# Side-chain requirements of a nanobody against a DUF5405 protein

A site that mixes hydrophobic side chains, charged groups and exposed backbone poses a chemical problem: a binder must bury nonpolar surface while compensating any polar group that it takes out of water. The DUF5405 domain-containing protein from the Terrabacteria group presented such a site, spread across strands, helices and loops.

Target sequence: MIVIINEDYQVKVDNYANYTLLKAVRDESGAIKIGKDKLIEQKTIGYYSNMRQALTACIHLMLEDKYDVMELTQYLDELERLEAKFRPVLKRFREED

Starting nanobody: EVQLLESGGGLVQPGGSLRLSCAASGFDIIIYFMSWVRQAPGKGPEWVSGIIFLGDTTYYADSVKGRFTISRDNSKNTLYLQMNSLRAEDTAVYYCARSIQFSFGGYFDYRGQGTLVTVSS

Computed backbone of the complex, before any changes:
């Protein structure tokens, strides 16, 4: 099963309940690289035991990708926004708070 | 089993509006890249619009930007396309499609039967 997060990130869930965070590979122009099989090239960012752990790591990476320097208030607002967007996915996987 | 059922097509005059719906069953649309693809008579498929999981990440072909709006209702597992300022060149069969990867002209593993939109004077 695959959960598509945004243009760059997705979480793959295998038959052993392993959660793999994947990131699209981009070339020097910023375009997503397409492999010979017409699928996007991806690299493994990490392996996680549940969806919440994978999405938590994903949130931090998404913020790092967008902002080199960020005020604390801006960081907390963006964190809250992303967490709210992921809440339906956590509900789907029964990992709600 | 995965099913996608489009509806809402019809005959409309240029400048008119239509709202298409796609009822999905057998999977949750929230976790996939969902798209509208159209096929005009005698032409190949053309990707029109797509939406990713987060619901606020929407994508449009240049030919429809500013005129079409994709949306979804996760509680109804339903995808929508609001089409405004319709033109004759929008005449096509419109399909909703599912993809397991983010790609505009890419791999779709399921699509519906389609709904016909005819824009004519």
């Amino acid at each position: 099963m695959i959960v598509i997060i945004n243009e760059d990130y997705q979480v793959k869930v295998d038959n052993y309940a392993n959660y793999t965070l994947l990131k699209a590979v981009r070339d020097e122009s910023g375009a997503i690289k397409i492999g010979k099989d017409k699928l996007i090239e991806q690299k493994t960012i990490g392996y996680y035991s549940n969806m919440r752990q994978a999405l938590t790591a994903c949130i931090h990476l998404m913020l790092e990708d967008k902002y080199d320097v960020m005020e604390l208030t801006q960081y907390l607002d963006e964190l809250e926004r992303l967490e709210a967007k992921f809440r339906p996915v956590l509900k789907r996987f029964r990992e709600e708070d | 089993e995965v099913q996608l059922l489009e509806s809402g097509g019809g005959l409309v005059q240029p400048g008119g509006s239509l709202r298409l719906s796609c009822a999905a069953s057998g999977f949750d649309i929230i976790i996939y890249f969902m798209s509208w693809v159209r096929q005009a008579p005698g032409k190949g498929p053309e990707w029109v619009s797509g939406i990713i999981f987060l619901g606020d990440t929407t994508y449009y072909a240049d030919s429809v930007k500013g005129r079409f709006t994709i949306s979804r209702d996760n509680s109804k597992n339903t995808l929508y396309l609001q089409m405004n300022s319709l033109r004759a060149e929008d005449t096509a069969v419109y399909y909703c499609a599912r993809s397991i990867q983010f790609s505009f002209g890419g791999y779709f593993d399921y699509r519906g039967q389609g709904t016909l939109v005819t824009v004519s004077s």

All structures and effects on binding were computational predictions, not measurements. Residues were numbered sequentially along each chain, without an antibody numbering scheme. Each design mutated the best nanobody so far, termed the parent sequence, and was compared with it.

## 1. p.Phe53Lys

In the starting nanobody, Phe53 of CDR2 lay against target Ile5, Phe86 and Val89. Its mutation to lysine was predicted to be strongly deleterious. No reliable complex could be modelled, plausibly because a charge had been introduced at a hydrophobic patch.

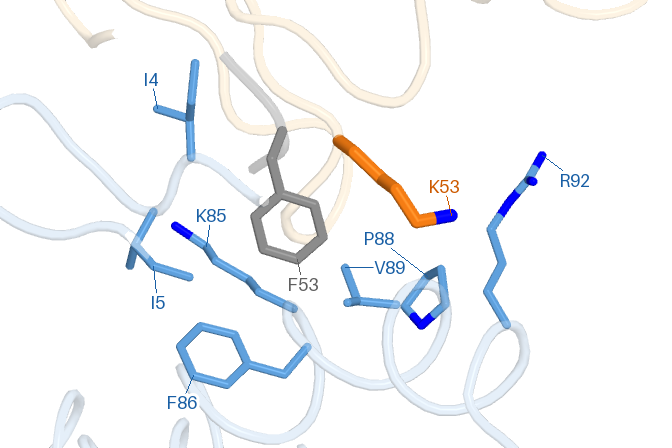
The p.Phe53Lys site, with the old side chain in gray, the new one in orange and target residues, including Ile5, Phe86 and Val89, in blue. Here and below, any dashes link polar atoms that lie close in one sampled model; a bond that most other predictions lack is treated as absent in the text.

## 2. p.Phe33Thr

Threonine replaced CDR1 Phe33, which only grazed target Ile4. This mutation was predicted to be highly deleterious, and the binding geometry became uncertain. So marginal a contact did not explain the loss; the ring may instead have supported the nanobody's own loops.

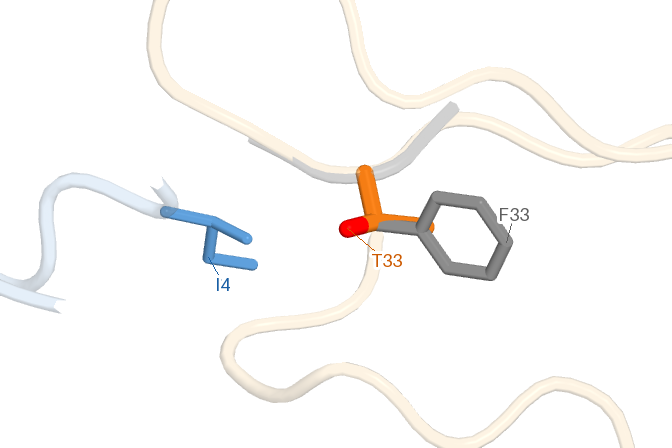
The p.Phe33Thr mutation beside target Ile4.

## 3. p.Ile31Phe

Ile31 in CDR1 touched target Met1 and Val3 and formed a main-chain hydrogen bond with target Ile4. Phenylalanine here was predicted to be beneficial, and this design became the parent sequence. The ring preserved those interactions and also reached target Val89, Arg92 and Phe93, probably helping by bridging strand and helix. Elsewhere, binder Ile30 and Phe102 gained contacts with target Arg92 and Ile32, respectively, and the backbone of binder Ile100 bonded to target Gln10.

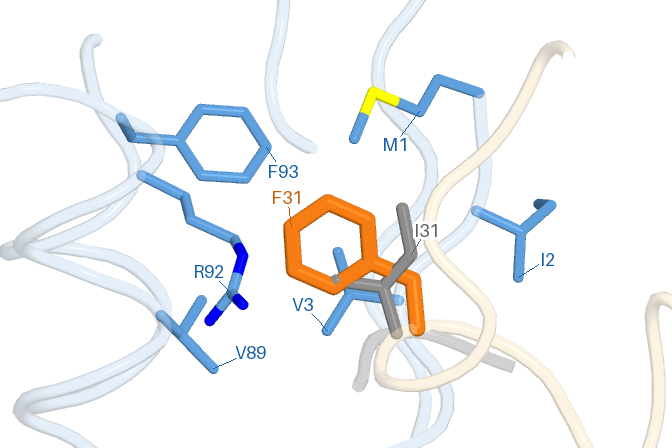
The p.Ile31Phe mutation among target Met1, Val3, Val89, Arg92 and Phe93.

## 4. p.Phe31Tyr

This design added a hydroxyl to binder Phe31, which spanned the target from Met1 and Val3 to Val89, Arg92 and Phe93. The predicted effect was deleterious, so phenylalanine stayed. Tyrosine kept the backbone bond but lost target Val89 and Phe93, suggesting that a polar tip was poorly accommodated beside these nonpolar helical residues.

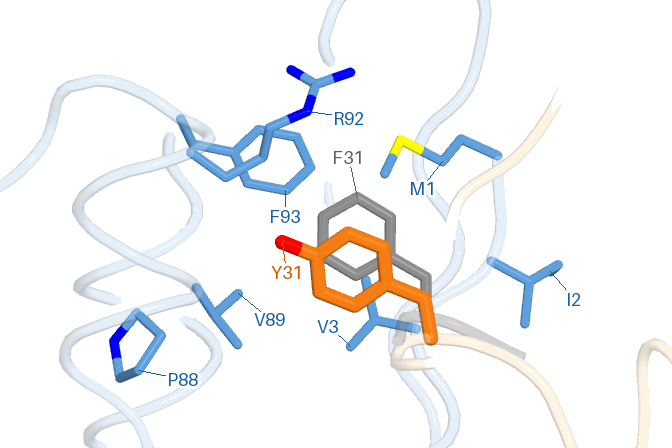
The p.Phe31Tyr mutation with target Met1, Val3, Val89, Arg92 and Phe93.

## 5. p.Phe102Tyr

The same substitution was made at CDR3 Phe102, which rested on target Glu7 and Ile32. It was predicted to be neutral and was not retained. Tyrosine met the same residues, so the ring presumably did the work while the hydroxyl added little.

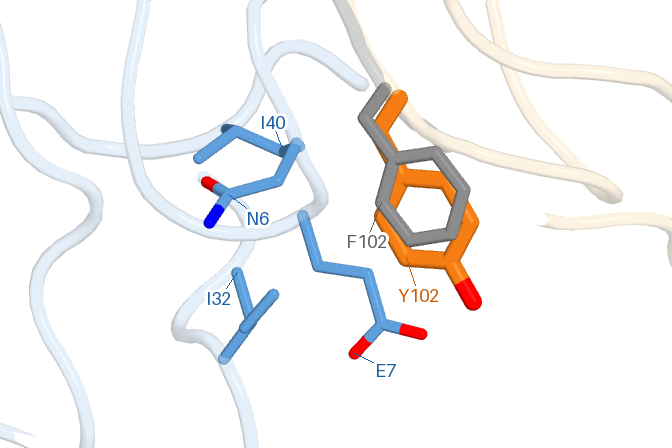
The p.Phe102Tyr mutation near target Glu7 and Ile32.

## 6. p.Gly55Met

Gly55 of CDR2, which made only glancing contact with target Lys85, was changed to methionine. Predicted to be beneficial, the mutation entered the parent sequence. The new side chain nestled among target Ile5, Met62, Leu82, Lys85 and Phe86. Long, flexible and nonpolar, it apparently filled a largely hydrophobic recess that glycine had left vacant.

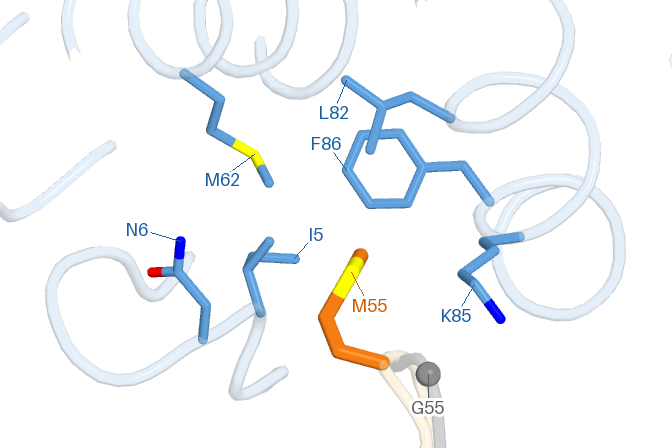
The p.Gly55Met mutation among target Ile5, Met62, Leu82, Lys85 and Phe86.

## 7. p.Phe33Tyr

Binder Phe33, still scarcely in contact with target Ile4, was mutated to tyrosine. The prediction was neutral, leaving the parent sequence unchanged. Tyrosine brushed the same residue just as lightly. Set beside the threonine result, this suggested a need for aromatic bulk that had little to do with direct target contact.

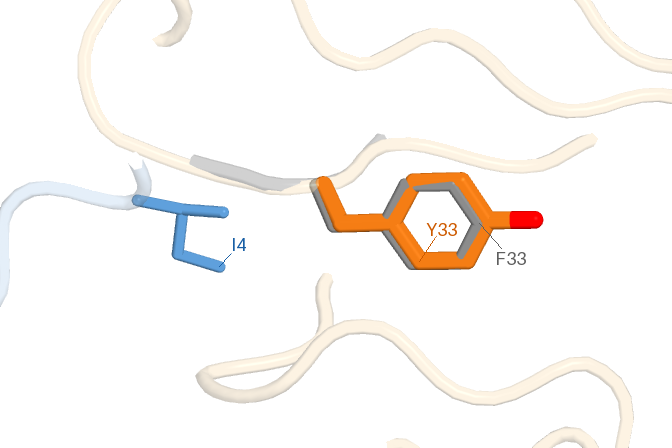
The p.Phe33Tyr mutation beside target Ile4.

## 8. p.Phe53Gly

Glycine replaced binder Phe53, which in the current parent sequence no longer made any consistent contact with the target. The mutation was predicted to be beneficial and was carried forward. Glycine made no stable contact either, but binder Phe31 gained target Pro88 and binder Tyr32 gained target Ile2, while binder Met55 lost target Met62.

Removing an idle ring may have let the loops settle differently. Lysine, by contrast, had added a charge, and had done so when this position still faced the hydrophobic patch.

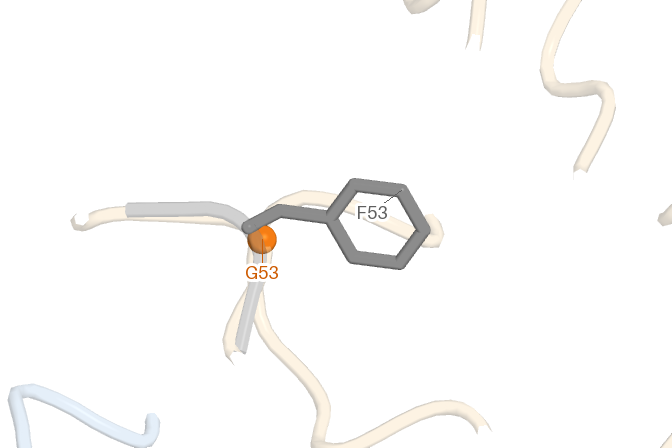
The p.Phe53Gly mutation, with no target residue near enough to be drawn.

## 9. p.Ile30Leu

Ile30 in CDR1, which leaned on target Pro88, was exchanged for its isomer leucine. This was predicted to be neutral, and the parent sequence kept isoleucine. Leucine maintained the proline contact, which seemed to accept either shape. The salt bridge from binder Asp28 to target Arg92 disappeared, as did the contact of binder Phe31 with target Pro88, at no evident net cost.

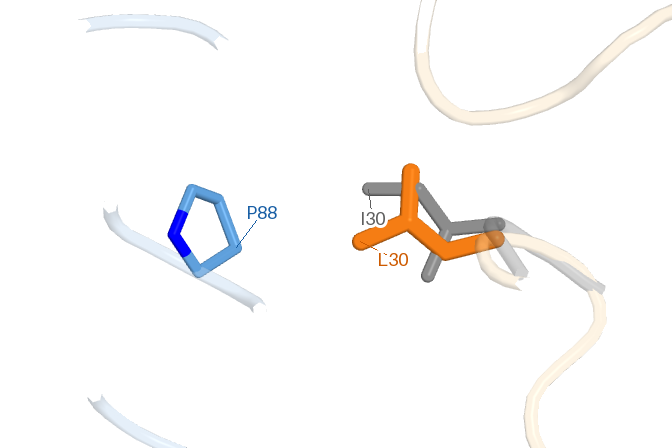
The p.Ile30Leu mutation beside target Pro88.

## 10. p.Phe31Gln

Binder Phe31, now surrounded by target Met1, Val3, Pro88, Val89 and Arg92, was mutated to glutamine. A strongly deleterious effect was predicted, and the nanobody could not be placed with confidence. A flexible polar amide was probably a poor substitute for the ring's broad nonpolar face.

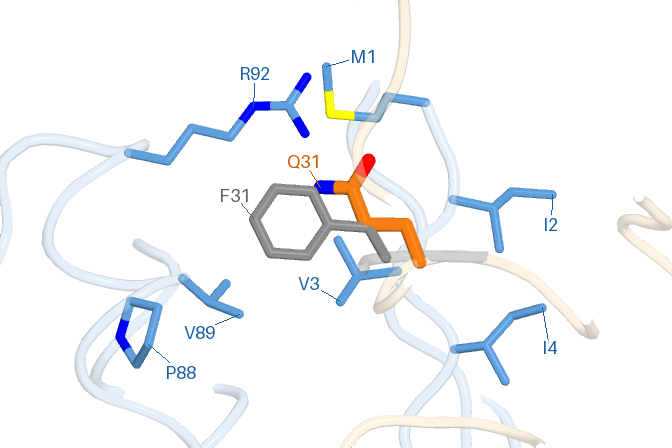
The p.Phe31Gln site with target Met1, Val3, Pro88, Val89 and Arg92.

## 11. p.Met55Asp

Aspartate was introduced at binder Met55, then in contact with target Ile5, Leu82, Lys85 and Phe86. The mutation was predicted to be deleterious. Aspartate formed a salt bridge with target Lys85 and touched target Asn6, but gave up the hydrophobic contacts; binder Phe31, Tyr32 and Leu54 also lost packing. The ion pair seemingly could not repay the loss of buried nonpolar surface.

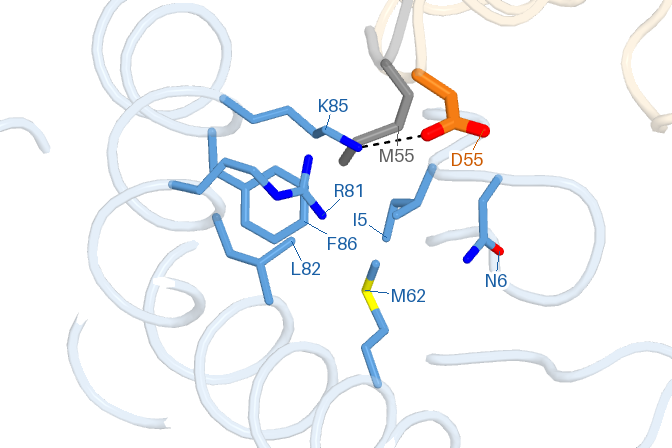
The p.Met55Asp mutation among target Ile5, Asn6, Leu82, Lys85 and Phe86.

## 12. p.Tyr59Arg

Tyr59 of CDR2 both lay against target Glu7 and hydrogen-bonded to it. Arginine in its place was predicted to be severely deleterious. It formed a salt bridge with that glutamate, and binder residues 54 and 55 gained main-chain bonds to the target's Ile4–Ile5 segment. However, binder Phe31, Tyr32 and Ile100 lost their respective interactions with target Pro88, Ile2 and Gln10. The ring may have maintained an orientation that charge pairing alone could not.

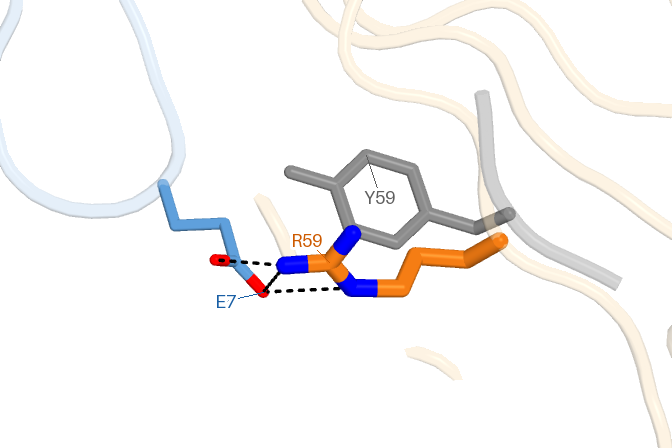
The p.Tyr59Arg mutation beside target Glu7.

## 13. p.Phe31His

Histidine took the place of binder Phe31 amid target Met1, Val3, Pro88, Val89 and Arg92. The predicted effect was strongly deleterious. Of those neighbours only Val3 and Arg92 remained, although the backbone bond to target Ile4 survived and binder Met55 regained target Met62. Aromaticity alone therefore appeared insufficient when the ring was smaller and more polar.

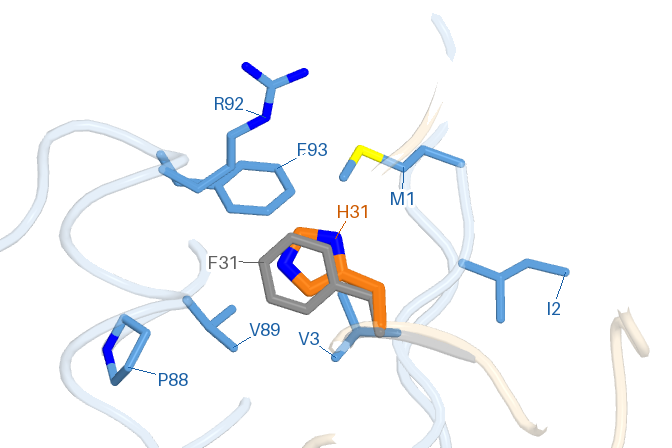
The p.Phe31His mutation with target Met1, Val3, Pro88, Val89 and Arg92.

## 14. p.Ile30Leu + p.Leu54Ile

This design altered both CDR1 Ile30, which touched target Pro88, and CDR2 Leu54, which covered target Ile5, Phe86 and Val89. Together the mutations were predicted to be beneficial, and both joined the parent sequence. Each position kept its partners, with binder Leu30 adding target Arg92 and binder Ile54 adding target Lys85. Binder Phe31 traded target Pro88 for Phe93, and binder Gln101 exchanged a hydrogen bond to target Gln42 for one to the backbone of target Lys38.

Since p.Ile30Leu alone had appeared neutral, the gain probably required p.Leu54Ile, whose branching may have fitted the helix better. Whether it would have sufficed alone was not tested.

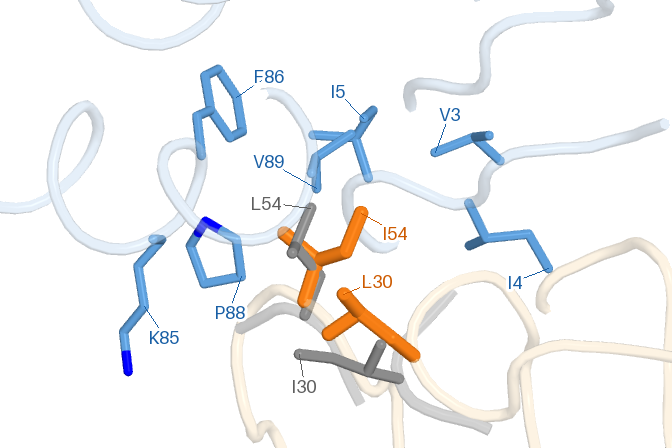
The p.Ile30Leu + p.Leu54Ile mutations with target Ile5, Lys85, Phe86, Pro88 and Val89.

## 15. p.Gln101Pro

Gln101 in CDR3 hydrogen-bonded to the backbone of target Lys38 and Ile40 and lay along target Leu39 and Ile40. Its mutation to proline was predicted to be highly deleterious. Proline held no lasting contact, and its binder neighbours Ile100 and Phe102 lost interactions with target Ile2, Gln10 and Ile32, although CDR2 gained main-chain bonds. Removing the amide while constraining the backbone probably disrupted the fit of CDR3.

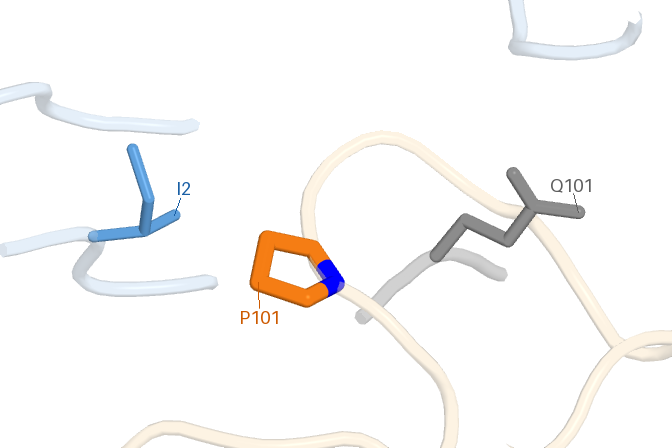
The p.Gln101Pro mutation near target Ile2, with the old binder superposed on the new pose.

## 16. p.Phe102Asn

Asparagine replaced binder Phe102, which contacted target Glu7 and Ile32. The prediction was strongly deleterious. Asparagine instead met target Leu39 and formed a main-chain bond with target Ile40, while binder Ile100 lost target Ile2 and Gln10, and binder Gln101 lost its bond to target Lys38. Given that tyrosine had been tolerated, a large ring likely held CDR3 in register.

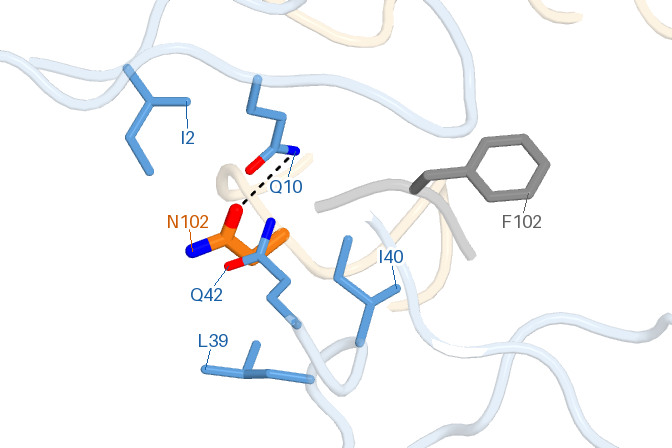
The p.Phe102Asn mutation near target Ile2, Gln10, Leu39 and Ile40, with the old binder superposed on the new pose.

## The best design and the preferences of the site

Design 14 was the best overall, carrying p.Ile30Leu + p.Ile31Phe + p.Phe53Gly + p.Leu54Ile + p.Gly55Met. Relative to the start, this combination was predicted to be strongly beneficial, and its interface was modelled with confidence.

Final sequence: EVQLLESGGGLVQPGGSLRLSCAASGFDILFYFMSWVRQAPGKGPEWVSGIIGIMDTTYYADSVKGRFTISRDNSKNTLYLQMNSLRAEDTAVYYCARSIQFSFGGYFDYRGQGTLVTVSS

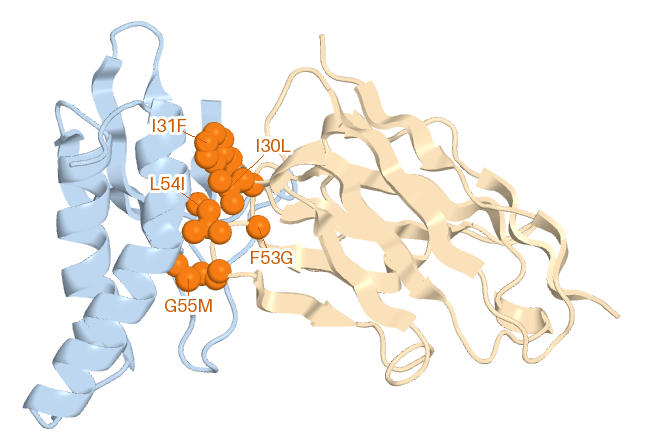
The whole final complex, with the target in pale blue, the binder in pale orange and side chains that differ from the start as orange spheres.

The predictions favored a hydrophobic core on the binder: phenylalanine at 31 between the target's first strand and the helix bearing Val89 and Phe93, and isoleucine at 54 and methionine at 55 over target Ile5 and Phe86. Leucine at 30 and glycine at 53 suited this arrangement. Around the core, they favored binder Tyr59 against target Glu7, binder Gln101 along the target's Lys38–Ile40 loop, and phenylalanine or tyrosine at binder positions 33 and 102.

The predictions disfavored polar side chains at binder position 31, lysine at 53, proline at 101 and small polar residues at 33 or 102. They also argued against trading close packing for a salt bridge at 55 or 59, even where the target offered a complementary charge.